# Tuning a nanobody against a halobacterial universal stress protein

The target is a universal stress protein from Halobacteria, or possibly one domain of it: MYPVLVAVDRSETRARHQAEFVAGLPNATSEVEATVLYVFPHQDYSGAPQHAFEEIEAAVAAADTLEAAGVPVNRVAEGGEVASTILEHAAEVDAEMIVLGGRKRSGVAKVLMGSTAMDVLVSAERPVTVTG

The starting binder is a 120-residue nanobody: EVQLVESGGGLVQPGGSLRLSCAASGFTMSDYAMAWFRQAPGKEREFVAESLSVDVTFYGASVVGRFTMSRDDSKNTVYLQMNSLRAEDTAVYYCAAIEFESPDYEFEYWGQGTLVTVSS

The predicted pose of the binder on its target:
């Protein structure tokens, strides 16, 4: 089993691209187990209800894309400091890979990463993929 | 360009209610997550509420059940209805915004704040 952590943000478009990347991995339907994580970047989010994930269109879009492709999905929403929460969950599921999203700038052939994605990238002890 | 202007702050008695507004300009609100934060003297800024859409809003633990955030994308305005106010709700309240397509999680635009004082 190949655990993958897909850390989505508020962008539905980016979340779908992240999910499509994971669904396209070799043997994804037979070997990949995905965790779709949304982090509320604020505060004491203690007791976050399960339907909080279902209210986040971007997170649902990623999860639905993976499930439609036949990839098993765990749906997780947490509050906290974003980079550390992503790293903690990656450790909890023993992820082989963390998948983050980047933003393409219109008219520019570069993918922009936010400060959080950079913090995860420099601190991770496992492969990190940034999709465009 | 992008401006957020809060209003509606003032003095209110414990148990009272107050409604804050935040008028936004320089962007299309339907492309943005909007939020309220507050900061009491000598304390760190505290999350109050975040609206991802007219139907999706999340609250900080200290205000859930008492405060209601709403947004009107056609007027580029967000609101915070504060009920059952307590002395500990005394703070400067800030409106904040971030574009959904931003690769950052931290709010990018901030208003100047409006003071709410809950006092006998």
């Amino acid at each position: 089993m190949y655990p993958v952590l897909v850390a989505v943000d508020r962008s539905e478009t980016r979340a779908r691209h992240q999910a499509e990347f994971v669904a396209g991995l070799p043997n994804a339907t037979s070997e990949v187990e995905a965790t779709v994580l949304y982090v509320f970047p604020h505060q004491d989010y203690s007791g976050a209800p399960q339907h909080a994930f279902e209210e986040i269109e971007a997170a649902v879009a990623a999860a639905d894309t993976l499930e439609a492709a036949g990839v098993p999905v765990n749906r997780v929403a947490e509050g906290g400091e974003v980079a550390s929460t992503i790293l903690e969950h990656a450790a909890e599921v023993d992820a082989e890979m963390i998948v983050l999203g980047g933003r393409k700038r219109s008219g520019v052939a570069k993918v922009l990463m936010g400060s959080t994605a950079m913090d995860v990238l420099v601190s991770a002890e496992r492969p990190v993929t940034v999709t465009g | 360009e992008v401006q957020l202007v809060e209003s509606g702050g003032g003095l209110v008695q414990p148990g009272g209610s107050l409604r804050l507004s935040c008028a936004a300009s320089g962007f299309t609100m339907s492309d943005y997550a909007m939020a309220w934060f507050r900061q009491a003297p000598g304390k760190e800024r505290e999350f109050v509420a975040e609206s991802l859409s007219v139907d999706v809003t999340f609250y900080g633990a200290s205000v859930v059940g008492r405060f209601t955030m709403s947004r009107d994308d056609s007027k580029n305005t967000v609101y915070l209805q504060m009920n059952s106010l307590r002395a500990e709700d005394t703070a400067v309240y800030y409106c904040a915004a971030i574009e959904f397509e931003s690769p950052d999680y931290e709010f990018e635009y901030w208003g100047q704040g409006t003071l709410v004082t809950v006092s006998s």

The site on the target mixes charged and hydrophobic surfaces. Loops supply Asp9, Arg10, Ser11, Pro41, His42, Ile56 and Arg103, strands add Tyr38 and Phe40, and helices contribute Arg14, Glu55, Glu57, Val82, Ser115 and Thr116.

Every structure and binding effect here comes from computation, not from experiment. Numbering runs sequentially along each chain, without an antibody scheme. Each round edits the best design so far, called the reference, which is initially the starting nanobody.

## Round 1: V56I and Y105P

What happens when V56I in CDR2 is paired with Y105P in CDR3? Computed binding goes down.

Binder Ile56 rests against target Glu55, as the valine does. Binder Pro105 keeps the tyrosine's contacts with target Pro41 and Val82, but loses Asp9, Thr116 and a backbone hydrogen bond to Arg10. Binder Pro103 also leaves target Arg103. These losses may matter, but the round cannot separate the swaps.

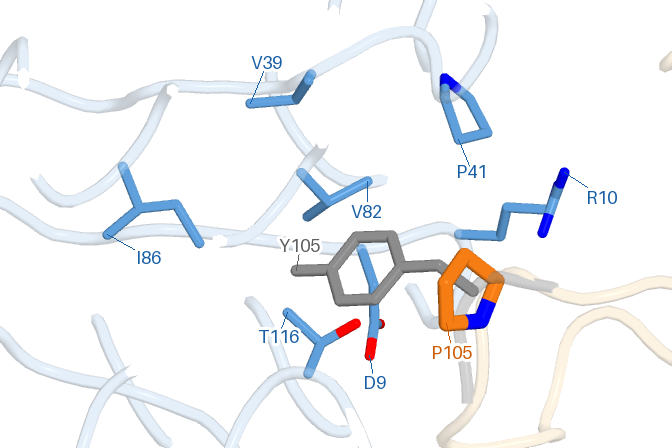
Y105P, with the old side chain gray, the new one orange, and target residues including Asp9, Pro41, Val82 and Thr116 blue. In every panel, a dashed line is a polar contact in that particular model; only those that persist from model to model count as bonds in the text.

## Round 2: F100P

How does CDR3 respond to F100P? Predicted affinity falls sharply.

Binder Phe100 lies against target Arg10 in the reference, whereas the variant cannot be placed reliably. Proline removes the aromatic ring and restricts the backbone, and either change could be responsible.

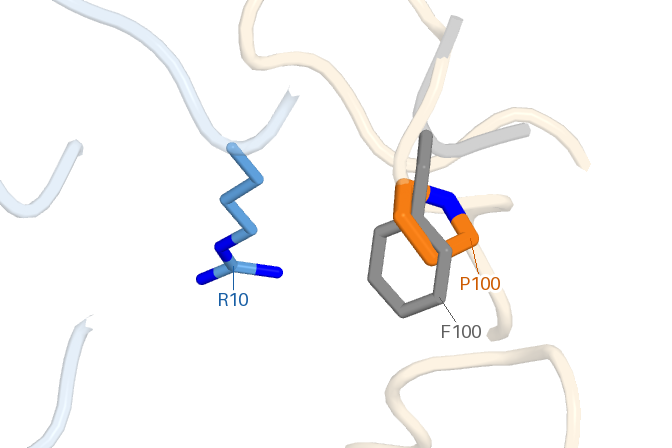
F100P beside target Arg10.

## Round 3: E50D

Does shortening an acid in CDR2 with E50D matter? Yes, computed binding goes far down.

Binder Glu50 forms a salt bridge with target Arg10 and a hydrogen bond with His42. With aspartate, no dependable complex emerges. The charge is unchanged, so the shorter reach is a plausible cause.

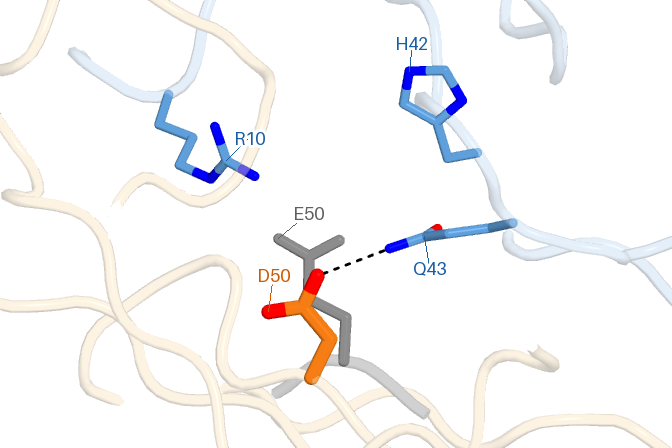
E50D with target Arg10, His42 and Gln43.

## Round 4: F100D

What about an acid in CDR3, through F100D? The swap brings a large fall in predicted affinity.

Aspartate could in principle pair with target Arg10, but the variant has no convincing binding mode. Opposite charge apparently cannot replace the broad face that phenylalanine offers this arginine.

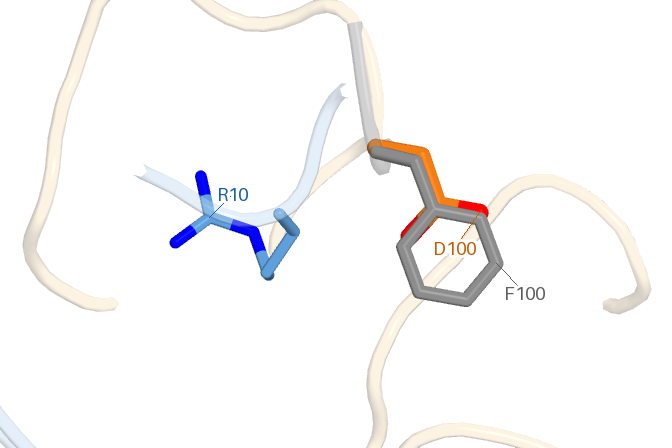
F100D next to target Arg10.

## Round 5: A33H

What does a larger CDR1 residue, A33H, do? Computed binding goes down steeply.

Binder Ala33 only grazes target Arg10, and histidine leaves the nanobody's placement uncertain. The ring may crowd its surroundings, though so faint a contact explains little.

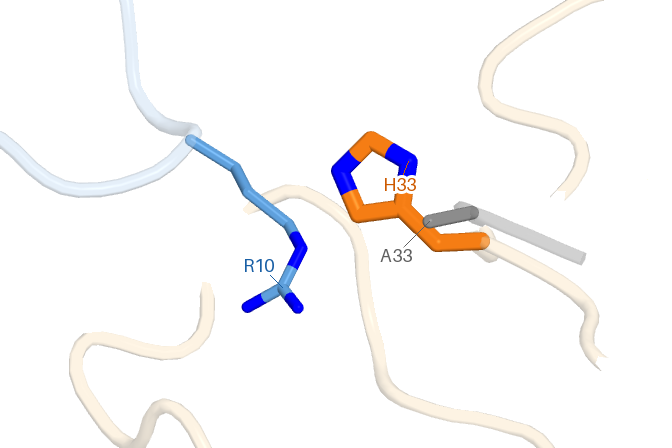
A33H near target Arg10.

## Round 6: F58V and Y105L

Can aliphatic side chains replace rings, with F58V in CDR2 and Y105L in CDR3? Predicted affinity falls a long way.

In the reference, binder Phe58 covers target Phe40 and Ile56, while binder Tyr105 sits among target Asp9, Pro41, Val82 and Thr116. The variant has no trustworthy pose, perhaps because both patches lose packing at once.

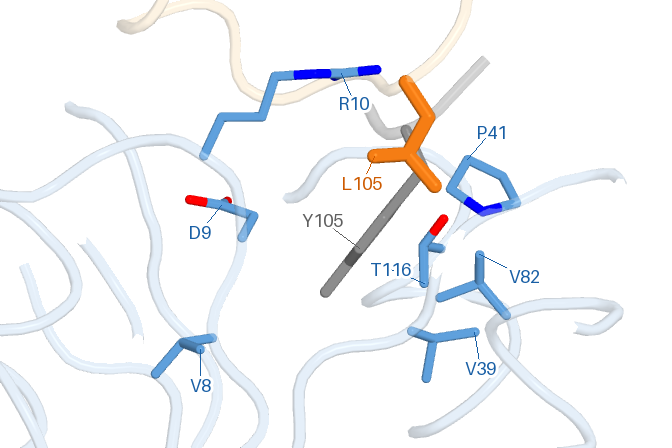
Y105L among target Asp9, Pro41, Val82 and Thr116.

## Round 7: Y105F

What follows when Y105F removes just a hydroxyl? Computed binding goes down.

Binder Phe105 retains the tyrosine's contacts except for target Pro41. Elsewhere, binder Leu52 settles against target Arg10, and binder Phe100 gains a backbone hydrogen bond to target Arg14. Losing Pro41 may outweigh those gains.

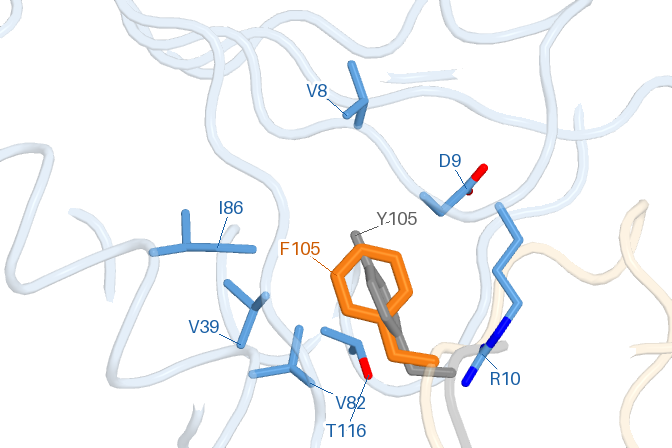
Y105F with target Asp9, Arg10, Val82 and Thr116.

## Round 8: F100W

How does the bigger ring of F100W fare? Predicted affinity falls, though less than with proline or aspartate.

Binder Trp100 still leans on target Arg10. The series suggests that an aromatic face suits this position, but the contacts do not show why phenylalanine beats tryptophan.

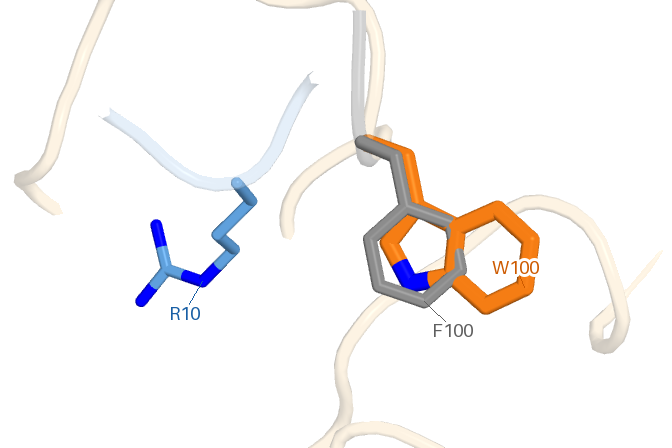
F100W alongside target Arg10.

## Round 9: E50R

What does reversing a charge with E50R do? It sends computed binding far down.

The variant cannot be docked with confidence. It puts a positive charge where binder Glu50 pairs with target Arg10, so repulsion is plausible. Taken with E50D, this suggests that both length and charge matter in this reference.

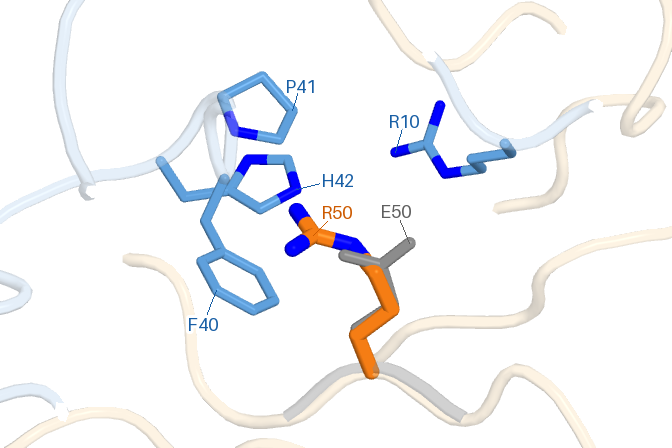
E50R laid onto the earlier design's pose, with target Arg10, Phe40, Pro41 and His42.

## Round 10: I98R

And an arginine in CDR3, through I98R? Predicted affinity falls heavily.

Binder Ile98 just brushes target Arg10, and the variant finds no reliable fit. A long, positive side chain so near that arginine could cause crowding as well as repulsion.

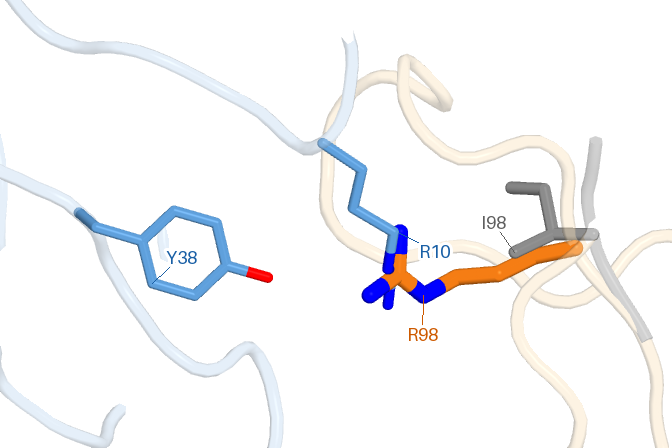
I98R overlaid on the earlier design's pose, with target Arg10 and Tyr38.

## Round 11: F58Y and E101M

What comes of combining F58Y in CDR2 with E101M in CDR3? Computed binding goes down sharply.

Binder Glu101 hydrogen-bonds to target Ser11 and has backbone hydrogen bonds with Arg14 and Arg103. Methionine removes its carboxylate, while binder Tyr58 adds a hydroxyl to the ring that covers target Phe40 and Ile56. The resulting pose is uncertain, and either swap could be responsible.

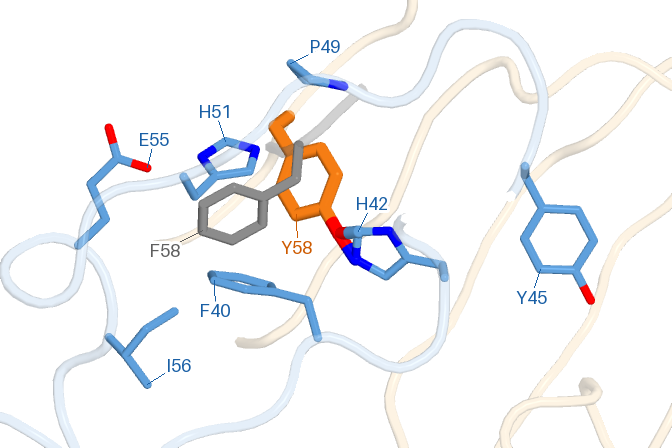
F58Y with target residues including Phe40, Tyr45, Glu55 and Ile56.

## Round 12: Y105L

How does Y105L behave alone? Predicted affinity falls.

Leucine holds on to target Val82 and Thr116 but gives up Asp9, Pro41 and the backbone hydrogen bond to Arg10. As with phenylalanine, Pro41 is among the losses. The fall is milder than in round 6, suggesting that F58V adds its own cost there.

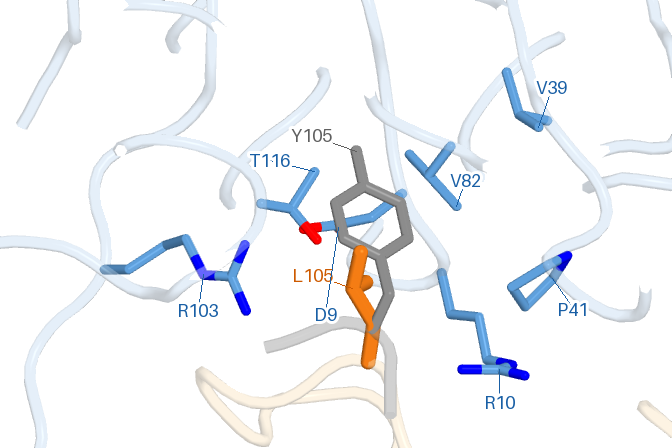
Y105L with target Asp9, Arg10, Pro41, Val82 and Thr116.

## Round 13: Y105W

Does enlarging the same position with Y105W make a difference? Computed binding stays about level, and the swap is not kept.

Binder Trp105 newly reaches target Val8, Tyr38 and Ile86 and hydrogen-bonds to the Val8 backbone, but leaves Pro41. Binder Ile98 also meets target Arg10, and binder Asp104 hydrogen-bonds to target Thr116. The additions may merely offset the loss of Pro41.

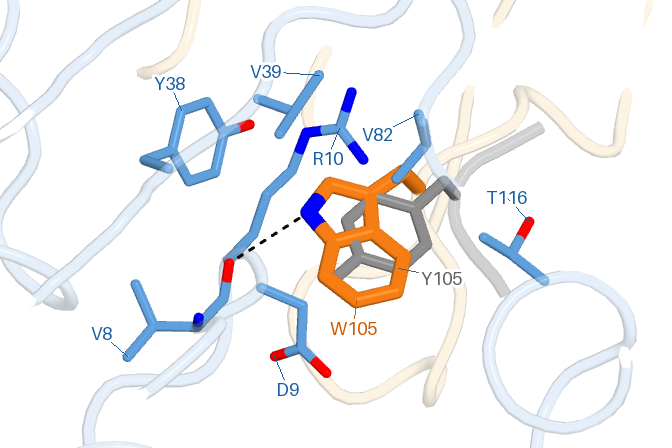
Y105W among target Val8, Asp9, Tyr38, Val82 and Thr116.

## Round 14: D104N

What if D104N neutralizes a CDR3 charge? Predicted affinity is essentially unchanged, so the starting design remains the reference.

Binder Asp104 hydrogen-bonds to the backbone of target Ser115, whereas asparagine only skims that area. Binder Phe58 meanwhile picks up target Tyr45. The lost bond is either worth little or compensated.

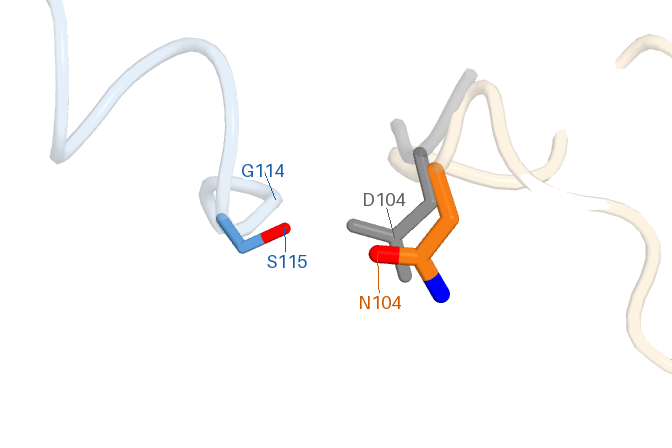
D104N beside target Gly114 and Ser115.

## Round 15: L52W and V56R

What do larger CDR2 side chains, L52W and V56R, bring? Computed binding goes up, and this design becomes the reference.

Binder Leu52 hardly reaches target Arg10, but tryptophan spreads across Arg10, Tyr38 and Ile56. Binder Arg56 keeps the valine's contact with target Glu55 and adds a hydrogen bond to its backbone. Elsewhere, binder Tyr59 gains a backbone hydrogen bond to target His51, and binder Ile98 and Tyr105 meet target Arg10 and Val8, respectively.

A broad ring plausibly suits the partly hydrophobic patch, and arginine its acidic edge, but neither swap is tested alone.

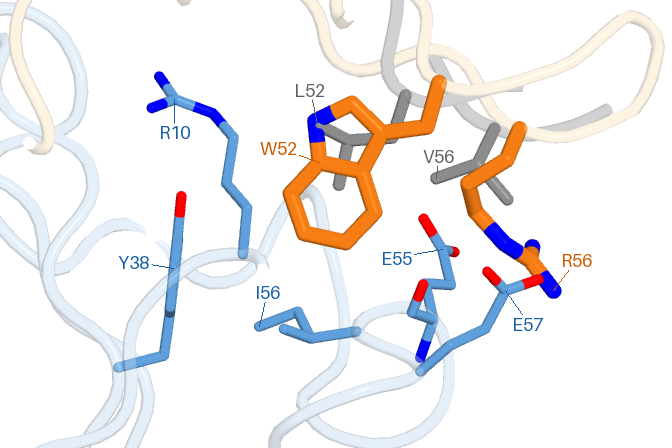
L52W and V56R with target Arg10, Tyr38, Glu55, Ile56 and Glu57.

## Round 16: F107Y

What does adding a hydroxyl in CDR3 with F107Y do? Predicted affinity rises, and the swap joins the reference.

Binder Phe107 by now rests on target Arg10, while tyrosine makes light contact with target His42. Binder Glu99, Phe100 and Ser102 each gain a backbone hydrogen bond to target Arg10. That arginine loses its salt bridge with binder Glu50 and its packing with binder Ile98, and binder Phe58 leaves target Glu55. The benefit may therefore come from a rearranged hold on Arg10 more than from the tyrosine's own contact.

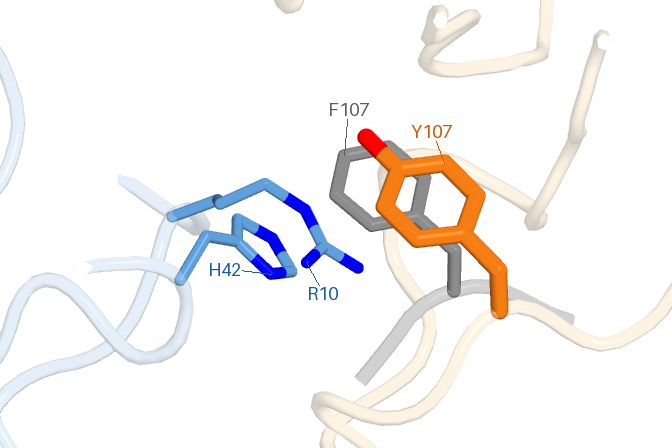
F107Y with target Arg10 and His42.

## Round 17: I98V

Does trimming a methyl group with I98V register? Computed binding goes down, so isoleucine stays.

Both side chains scarcely touch target Arg10, but binder Glu99 and Phe100 lose their backbone hydrogen bonds to it, and Glu99 loses its salt bridge with target Arg103. Binder Glu50 regains its bridge to Arg10, and binder Phe58 and Ala61 meet target Glu55 and Gln50, respectively. Isoleucine may act indirectly, by supporting the shape of CDR3.

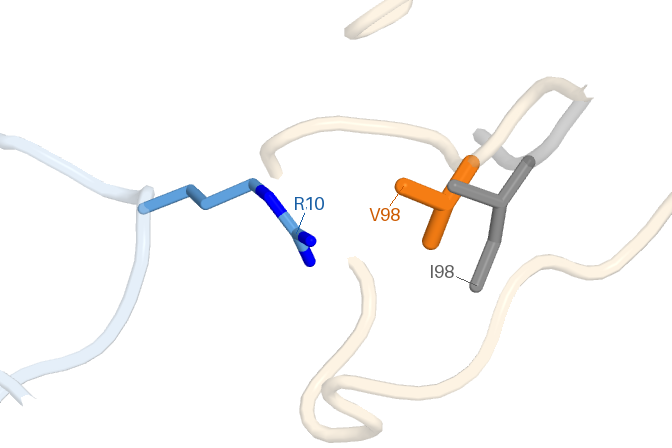
I98V near target Arg10.

## Round 18: Y105P

How does Y105P fare alone on the current reference? Predicted affinity rises, and the swap is kept.

Proline retains target Pro41 and Val82 while releasing Asp9 and Thr116. Binder Phe58 regains target Glu55, but binder Ser102 and Asp104 lose hydrogen bonds to target Arg14 and Ser115, respectively.

These contacts do not readily explain the gain. Proline may stiffen the loop in a shape that suits this reference. Round 1 has both a different background and V56I, so either could account for the opposite result.

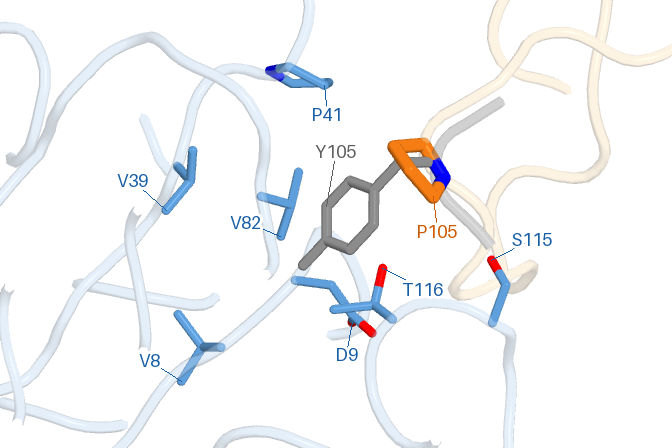
Y105P with target Asp9, Pro41, Val82 and Thr116.

## The resulting design

The best design carries L52W, V56R, Y105P and F107Y. Its predicted affinity is far above the start's, and its interface is modelled with confidence.

Its sequence is: EVQLVESGGGLVQPGGSLRLSCAASGFTMSDYAMAWFRQAPGKEREFVAESWSVDRTFYGASVVGRFTMSRDDSKNTVYLQMNSLRAEDTAVYYCAAIEFESPDPEYEYWGQGTLVTVSS

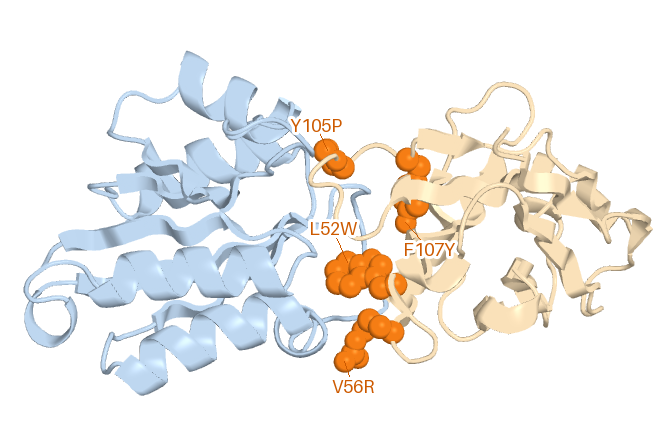
The whole final complex, with the target pale blue, the binder pale orange, and the side chains changed by L52W, V56R, Y105P and F107Y as orange spheres.

## What this target wants from a binder

The predictions favor a CDR3 that holds target Arg10 through backbone hydrogen bonds from binder positions 99, 100 and 102, with phenylalanine at 100 and isoleucine at 98. Glutamates fit on either side of that ring: binder Glu99 pairs with target Arg103, and binder Glu101 hydrogen-bonds to target Ser11. Binder position 105 appears to do best touching both target Pro41 and Val82, with proline favored in the final background, and position 107 prefers tyrosine to phenylalanine.

In CDR2, the favored combination is Trp52 over target Arg10, Tyr38 and Ile56, a ring at 58 against target Phe40, and Arg56, which in the final model forms a salt bridge with target Glu57. The binder's framework residues Phe37 and Phe47 lie against target His42.

The predictions argue against arginine at binder positions 50 and 98, histidine at 33, proline or aspartate at 100, and probably valine at 58. Shortening binder Glu50 is also costly in the starting design, although its salt bridge is absent from the final one. Because contacts shift like this, a swap judged on one reference can be worth testing again on another.